The target is PTS sugar transporter subunit IIA from Spirochaetia.

Target sequence: MRILDYLNETSILFLKETHKDQILTTMAKKAAESGYVSSEKAFVDAILERETIMSTGIGLQVAIPHAKMDGIKEFFVLAAVLEKDVPWDSLDKKPVRLVFMIGGPSDRQSDYLMILSKITLVIKNPERRKALMAAKTPQAVLDAFADL

Starting nanobody, numbered sequentially along the chain: QVQLVESGGGLVQPGGSLRLSCAASGFIPGFYTDNWVRQPPGKGLEWVSGIIEVSDVTTYADSVEGRFTIIRDNDKKMVYLQMTSLKTEDTAVYYCAKDLFPGGFGKRPPGGFVSEGQGTQVTVSS

Backbone model:
């Protein structure tokens, strides 16, 4: 499995919003518009509810909001590069600049783990992470995932 | 087969120090949270500290912050809990646990902990 099977120009966003819930809502709407989910409202609600359990801000200025739902057939990934620092209640108490939203079926745990593993490889690499944060085009984002 | 083995417990006086170790095997690196939890005598489990493998972000329960340090050694596949300024209230059986990220910090995650060891006893007494 390659991470670029889940990322293309239409799954990459450049966002100016400065509030977590606005960013989450905008990204979830994009997922619905792209045909990944059958109910935009249900997906938005699931994403926001997941954030109330515990912040998905993992540190290194990255968040991975996610929801697994029976109504989703295939895993999908949306990547957002944020123009400004956004408070996310991250565990390291630092703002977020990169958001990877993941949605998928509730019963395919191994696929979920493989997607997380690939995203982790990019996030752990300081040069790739800096390239993502500086990206101004979808192609610059895709280039940061090269060879993965 | 995933396995966790805790060690390093013992009897120590108040104000003393102790270092707990957790040897982990059978896990895929890169997406787990490593945790320490404890069970005081006659009480339920209490989360103590966690470290996110991907970012090395550490978190602590209010009751131990400033006194305990969680440390991960990826080369040795070890997680440690360095405890200092120990109090009698720290007396408990200590367990290490892994959880699938993102979870485990301050609350039990929806899927629970992936694995728990047998624990190691820490007794803080005069």
């Amino acid at each position: 499995m390659r991470i670029l099977d889940y990322l293309n120009e239409t799954s990459i966003l450049f966002l100016k919003e400065t509030h977590k819930d606005q960013i989450l809502t905008t990204m979830a709407k994009k997922a619905a518009e792209s045909g990944y989910v059958s109910s935009e409202k249900a997906f938005v609600d699931a994403i926001l509810e997941r954030e109330t359990i515990m912040s998905t801000g993992i540190g290194l200025q990255v968040a991975i909001p996610h929801a697994k739902m029976d109504g989703i057939k295939e895993f999908f990934v949306l990547a957002a590069v944020l123009e400004k620092d956004v408070p996310w209640d991250s565990l390291d108490k630092k703002p977020v600049r990169l958001v990877f939203m993941i949605g998928g079926p509730s019963d395919r745990q191994s696929d979920y783990l493989m997607i997380l593993s690939k995203i982790t490889l990019v996030i752990k690499n300081p040069e790739r992470r800096k390239a993502l944060m500086a990206a101004k085009t979808p192609q610059a984002v895709l280039d940061a995932f090269a060879d993965l | 087969q995933v396995q966790l083995v805790e060690s390093g417990g013992g009897l120590v006086q108040p104000g003393g120090s102790l270092r707990l170790s957790c040897a982990a095997s059978g896990f895929i690196p890169g997406f787990y949270t490593d945790n320490w939890v404890r069970q005081p005598p006659g009480k339920g489990l209490e989360w103590v500290s966690g470290i996110i493998e991907v970012s090395d972000v550490t978190t602590y329960a209010d009751s131990v912050e400033g006194r305990f340090t969680i440390i991960r050694d990826n080369d040795k596949k070890m997680v440690y809990l360095q405890m200092t300024s120990l109090k009698t209230e720290d007396t408990a059986v200590y367990y290490c646990a892994k959880d699938l990220f993102p979870g485990g910090f301050g609350k039990r995650p929806p899927g629970g902990f992936v694995s728990e060891g047998q624990g190691t006893q820490v007794t803080v007494s005069s």

Every structure and binding outcome here comes from computation rather than measurement.

## Design 1

Problem: The binder's Ile52 rests against target Ile58. Would Ile52His be a step backward from the starting design?

Solution: Yes, predicted binding worsens. The variant cannot be placed reliably, so its contacts are unknown, but a polar ring may suit this nonpolar neighbor poorly. The starting design remains the current lead.

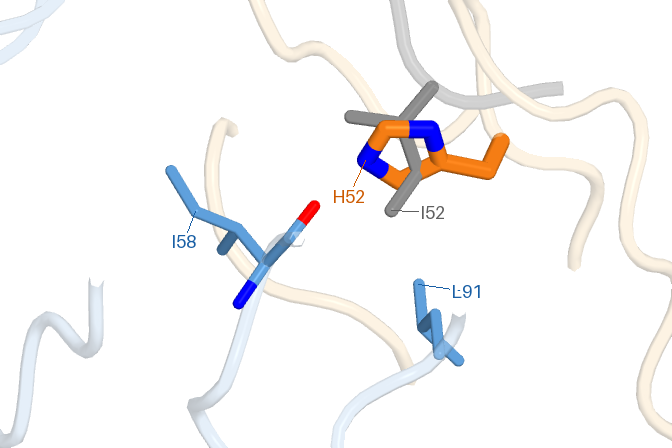
Ile52His near target Ile58 and Leu91, with the old side chain gray, the new one orange and target residues blue. Only one of the repeated predictions is pictured each time, with dashes for its possible hydrogen bonds; some don't hold up in repeat predictions, and the text doesn't count them.

## Design 2

Problem: The binder's Lys107 only grazes target Ile53. Is the Lys107Arg variant worse at binding than the current lead?

Solution: No, it is predicted to be equivalent. Its pose is uncertain, though exchanging positive side chains at a marginal contact plausibly changes little. Lys107 stays.

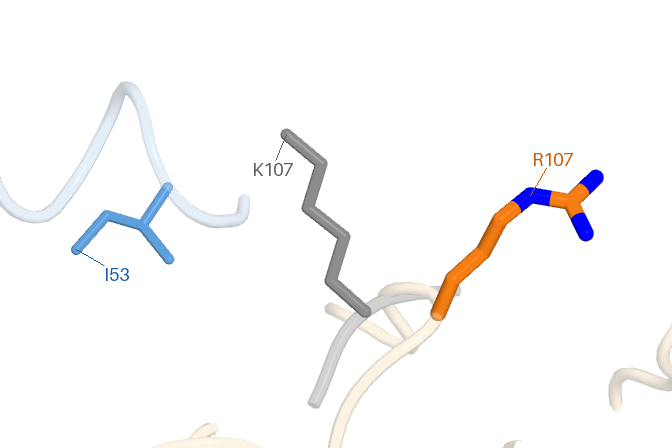
Lys107Arg beside target Ile53.

## Design 3

Problem: The binder's Phe31 lies against target Leu116. With Phe31Ile, is binding tightened or loosened?

Solution: Greatly tightened, by the look of the prediction. Ile31 touches target Leu113, Leu116 and Ser117, while the binder's Ile28 gains target Leu113 and its Leu100 gains target Tyr112. The smaller, branched side chain probably lets the binder settle against this helix better than a rigid ring does. This becomes the current lead.

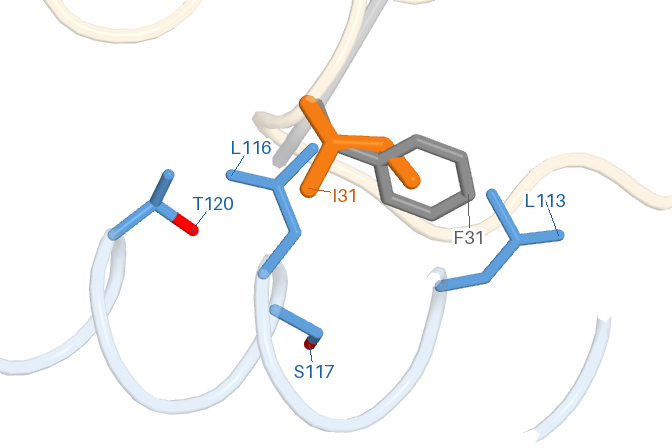
Phe31Ile among target Leu113, Leu116, Ser117 and Thr120.

## Design 4

Problem: The binder's Val57 contacts Leu91 and Asp92 in a target loop. Would the Val57Thr variant bind less well than the current lead?

Solution: Yes, less well, as modelled. Thr57 keeps target Asp92 but loses Leu91. Threonine resembles valine with a hydroxyl replacing a methyl, so lost nonpolar contact is the likely cost. The substitution is dropped.

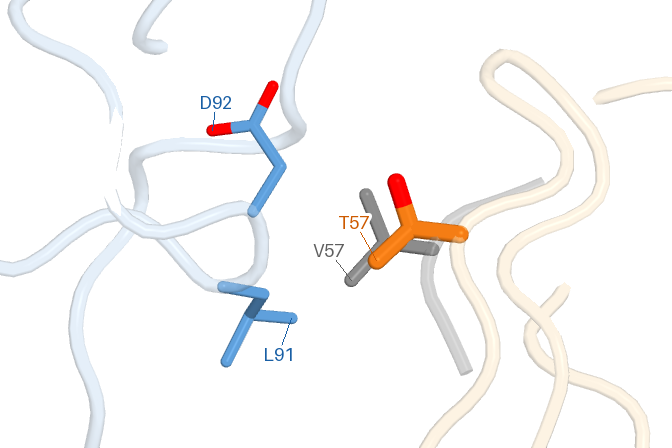
Val57Thr beside target Leu91 and Asp92.

## Design 5

Problem: The binder's Gly104 brushes target Met54. Does Gly104Ile improve or worsen binding?

Solution: Neither; the prediction looks neutral. Ile104 also just brushes that methionine, so the added nonpolar bulk apparently finds little to grip. Gly104 stays.

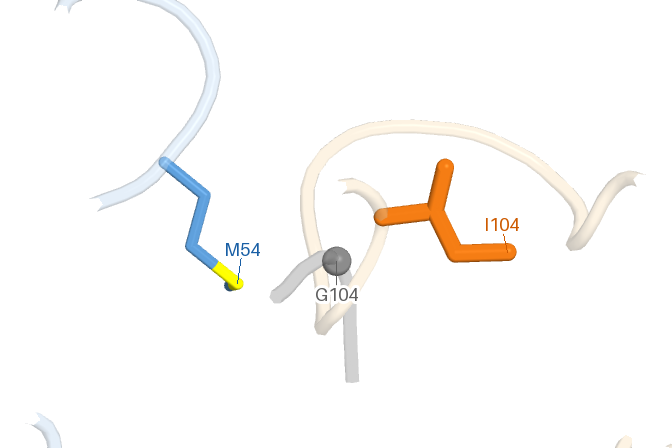
Gly104Ile near target Met54.

## Design 6

Problem: In the current lead, Lys107 leans on target Met54. Would Lys107Pro be a step backward?

Solution: No, the computed result is more like standing still. Pro107 makes no lasting contact with the target, suggesting that the lysine's contact contributes little. The current lead is unchanged.

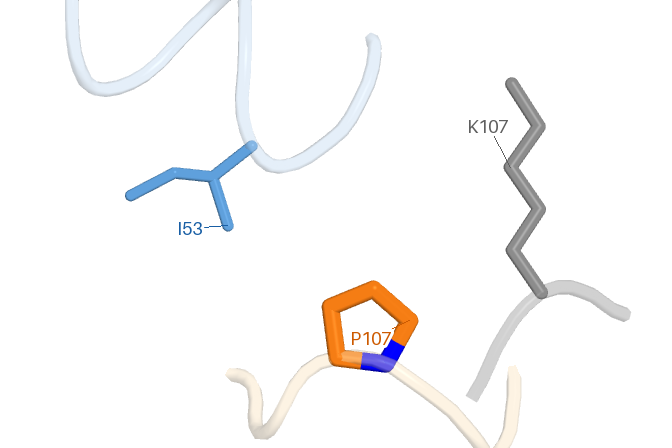
Lys107Pro near target Ile53, with the old binder laid onto the new pose.

## Design 7

Problem: The binder's Phe105 touches target Leu91. Is the Phe105Pro variant worse at binding than the current lead?

Solution: No, predicted binding is equivalent. Pro105 has no consistent target partner, so the ring's contact seems dispensable. With nothing gained, Phe105 stays.

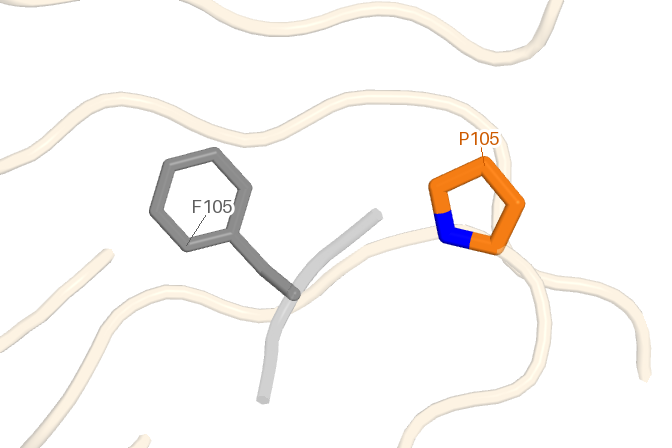
Phe105Pro, with the old binder laid onto the new pose and no target residue close enough to draw.

## Design 8

Problem: The binder's Val54 nestles among target Ile58, Thr120, Ile123 and Lys124. With Val54Trp, is binding tightened or loosened?

Solution: Sharply loosened, the prediction suggests. No dependable pose emerges, but tryptophan is probably too large for this space between a target loop and helix. Val54 is kept.

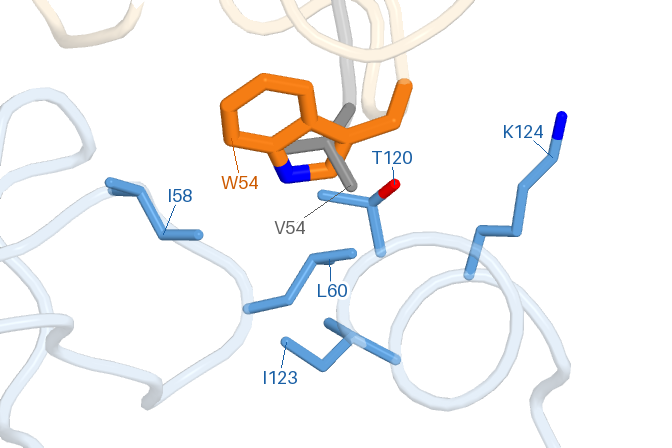
Val54Trp among target Ile58, Leu60, Thr120, Ile123 and Lys124.

## Design 9

Problem: The binder's Ser55 hydrogen-bonds to the backbone of target Ile58 and touches target Gly59 and Leu60. Would the Ser55Val variant bind less well than the current lead?

Solution: Yes, it is expected to bind far less well. Val55 contacts target Ile58 and Leu60 but has no hydroxyl to make the bond. Lost polarity, added bulk against the loop, or both may be responsible. Ser55 stays.

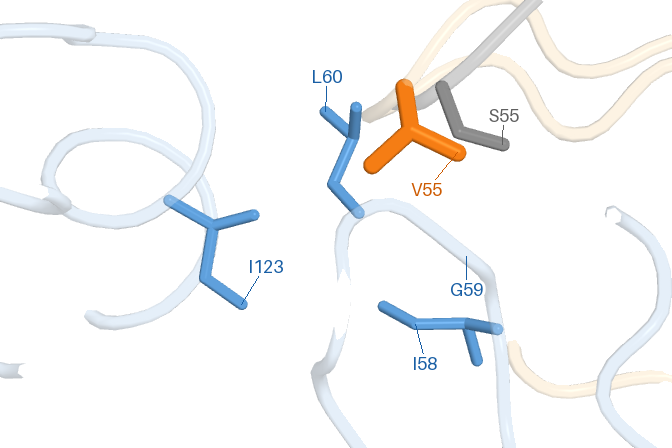
Ser55Val beside target Ile58, Gly59, Leu60 and Ile123.

## Design 10

Problem: Ser55Leu replaces the same binder serine, which sits along target Ile58, Gly59 and Leu60. Does it improve or worsen binding?

Solution: It worsens predicted binding severely. The pose is unresolved, but together with valine, leucine suggests that this spot tolerates larger nonpolar side chains poorly. The current lead stands.

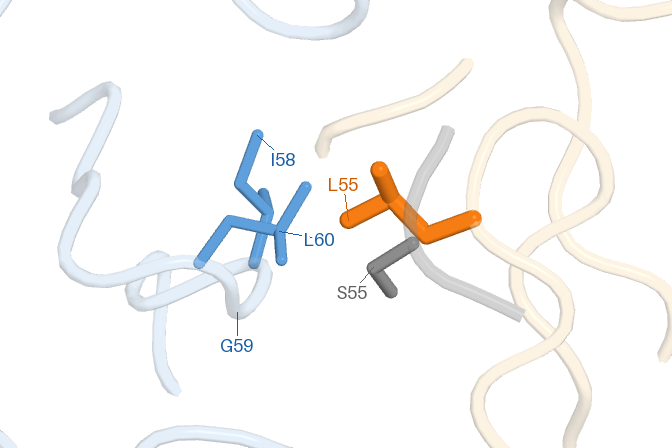
Ser55Leu beside target Ile58, Gly59 and Leu60.

## Design 11

Problem: The binder's Ile31 sits against target Leu113, Leu116 and Ser117. Would Ile31Glu be a step backward?

Solution: Yes, modelled binding becomes far worse. Glutamate's contacts cannot be assigned with confidence, though burying a charge against leucines would likely be costly. Ile31 stays.

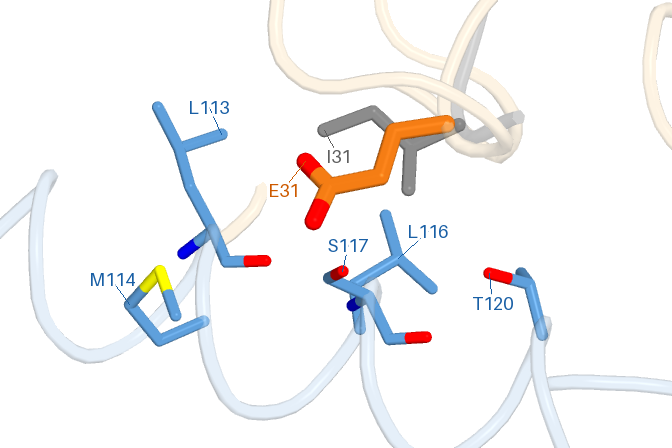
Ile31Glu near target Leu113, Leu116 and Ser117, with the variant laid onto the earlier design's pose.

## Design 12

Problem: The binder's Val57 meets target Leu91 and Asp92. Is the Val57Tyr variant worse at binding than the current lead?

Solution: No, it is predicted to be better. Tyr57 touches the same residues, and its ring may offer the broad nonpolar surface that threonine lacks. The gain comes even though binder Ser55 loses its hydrogen bond to target Ile58 and its contact with Gly59, hinting that serine's small size matters more than that bond. This design, which also carries Ile31, becomes the current lead.

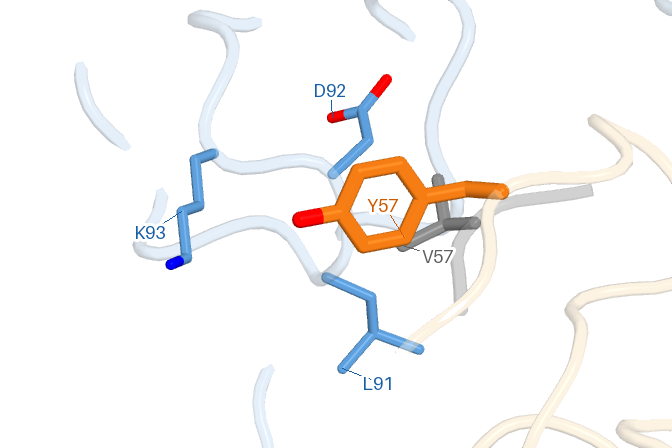
Val57Tyr beside target Leu91, Asp92 and Lys93.

## Design 13

Problem: The binder's Phe101 presses against target Ile58 and Ile64. Does Phe101Leu improve or worsen binding?

Solution: It improves computed binding. Leu101 keeps only target Ile58, but the backbone of binder Gly30 gains a hydrogen bond to target Thr120, and binder Val54 reaches target Leu60. A smaller nonpolar side chain may let neighboring loops seat more closely. The substitution joins the current lead.

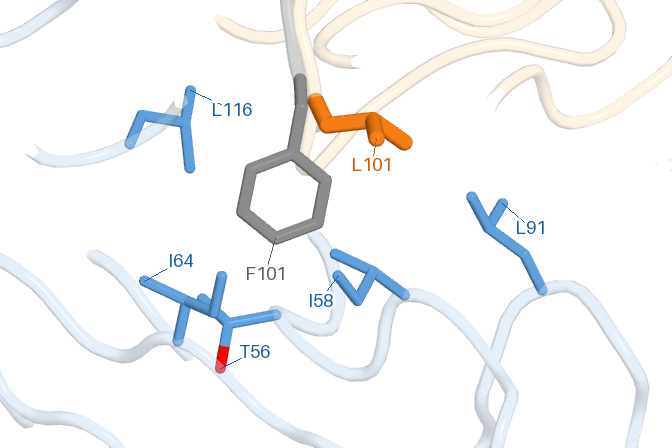
Phe101Leu among target Thr56, Ile58, Ile64, Leu91 and Leu116.

## Design 14

Problem: In the current lead, Ile52 rests on target Leu91. Would the Ile52Leu variant bind less well?

Solution: No, about as well, according to the prediction. Leu52 only skims target Ile58, Gly59 and Leu91, and binder Val54 loses target Ile123. Similar size and nonpolar character may be enough here. Ile52 stays.

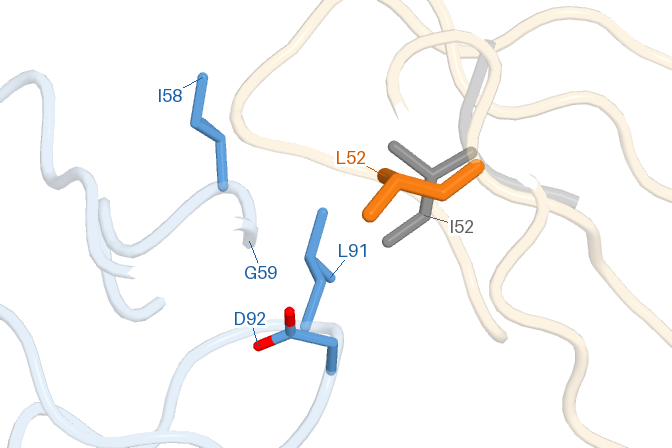
Ile52Leu near target Ile58, Gly59, Leu91 and Asp92.

## Design 15

Problem: The binder's Phe105 still contacts target Leu91. Does Phe105Leu improve or worsen binding?

Solution: Neither; it is modelled as neutral. Leu105 preserves the contact and, like proline, suggests that no aromatic ring is needed here. The current lead is unchanged.

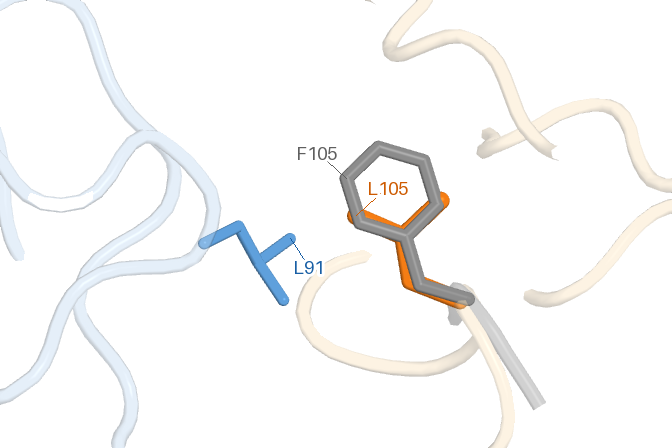
Phe105Leu beside target Leu91.

## Design 16

Problem: The binder's Gly103 makes only glancing contact with target Met54 and Leu91. Would Gly103Asp be a step backward?

Solution: Yes, predicted binding worsens. Asp103 forms a salt bridge with target Arg50, and binder Pro102 gains target Leu116. However, the binder's Lys107 and Pro109 lose target Met54, its Pro110 loses target Ile53, and Lys107 lies near the like charge of target Lys93. The disturbance to this binder loop seems to outweigh the salt bridge. Gly103 stays.

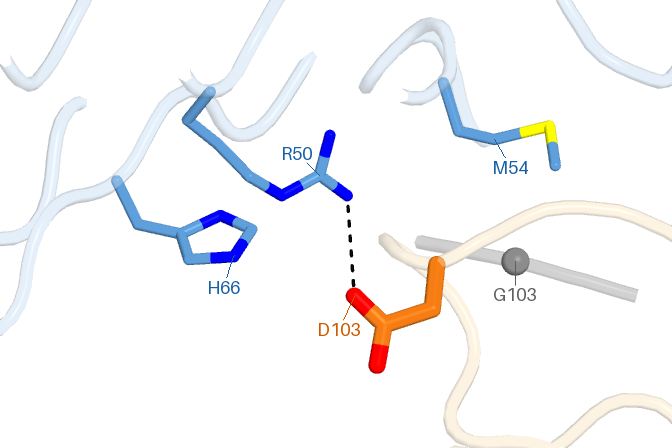
Gly103Asp near target Arg50, Met54 and His66.

## Design 17

Problem: The binder's Ile31 lies along target Leu113, Leu116 and Ser117. Is the Ile31His variant worse at binding than the current lead?

Solution: Yes, it is predicted to be far worse. There is no trustworthy pose to inspect, but phenylalanine, glutamate and histidine all trail isoleucine, suggesting that this helix prefers a compact aliphatic partner. Ile31 is kept.

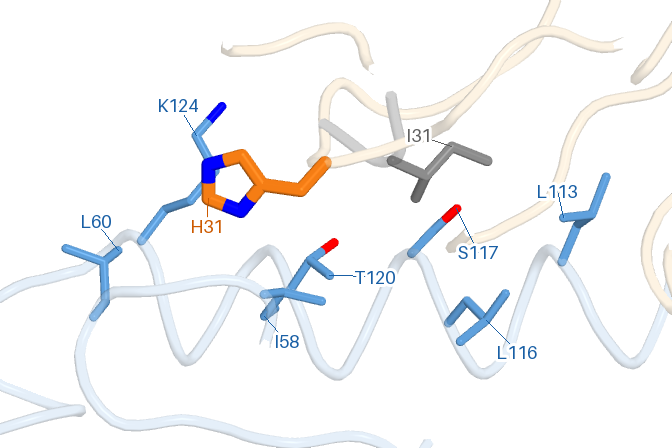
Ile31His with target residues including Leu113, Leu116, Ser117 and Thr120.

## Design 18

Problem: The binder's Ile52 touches target Leu91. With Ile52Tyr, is binding tightened or loosened?

Solution: Loosened, going by the prediction. Tyr52 meets target Ile58 and Gly59, and binder Tyr57 gains a hydrogen bond to the backbone of target Leu91. Meanwhile, the binder's Val54 loses target Leu60, its Pro109 loses target Met54, and its Pro102 loses a backbone hydrogen bond to target Arg50. The large ring may shift the binder off these contacts. Ile52 stays.

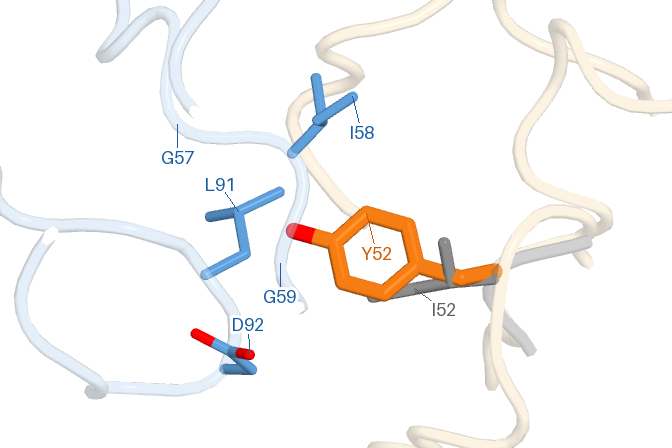
Ile52Tyr near target Gly57, Ile58, Gly59, Leu91 and Asp92.

## What this target wants

The best design overall is Design 13, Phe31Ile + Val57Tyr + Phe101Leu. It has a confidently modelled interface and is predicted to bind far better than the start.

Final sequence: QVQLVESGGGLVQPGGSLRLSCAASGFIPGIYTDNWVRQPPGKGLEWVSGIIEVSDYTTYADSVEGRFTIIRDNDKKMVYLQMTSLKTEDTAVYYCAKDLLPGGFGKRPPGGFVSEGQGTQVTVSS

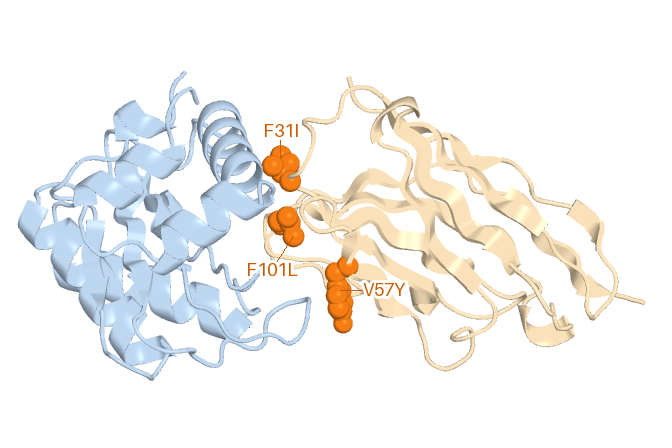
The final complex, with the target pale blue, the binder pale orange and the side chains of binder Ile31, Tyr57 and Leu101 as orange spheres.

The predictions favor nonpolar side chains sized to their sites. Binder position 31 does best with isoleucine against the target helix bearing Leu113 and Leu116, and position 101 prefers leucine to phenylalanine beside target Ile58. Position 57 benefits from tyrosine by the target's Leu91 and Asp92 loop. They also favor keeping the binder's compact Val54 against target Thr120, Ile123 and Lys124, its small, polar Ser55 beside target Leu60, and isoleucine or leucine at 52. Binder positions 104, 105 and 107 appear indifferent to the substitutions tried.

The predictions disfavor a charge or ring at binder position 31, histidine or tyrosine at 52, tryptophan at 54, larger nonpolar side chains at 55, threonine at 57 and aspartate at 103. They also caution against judging a new salt bridge or hydrogen bond without checking what the rest of the interface loses.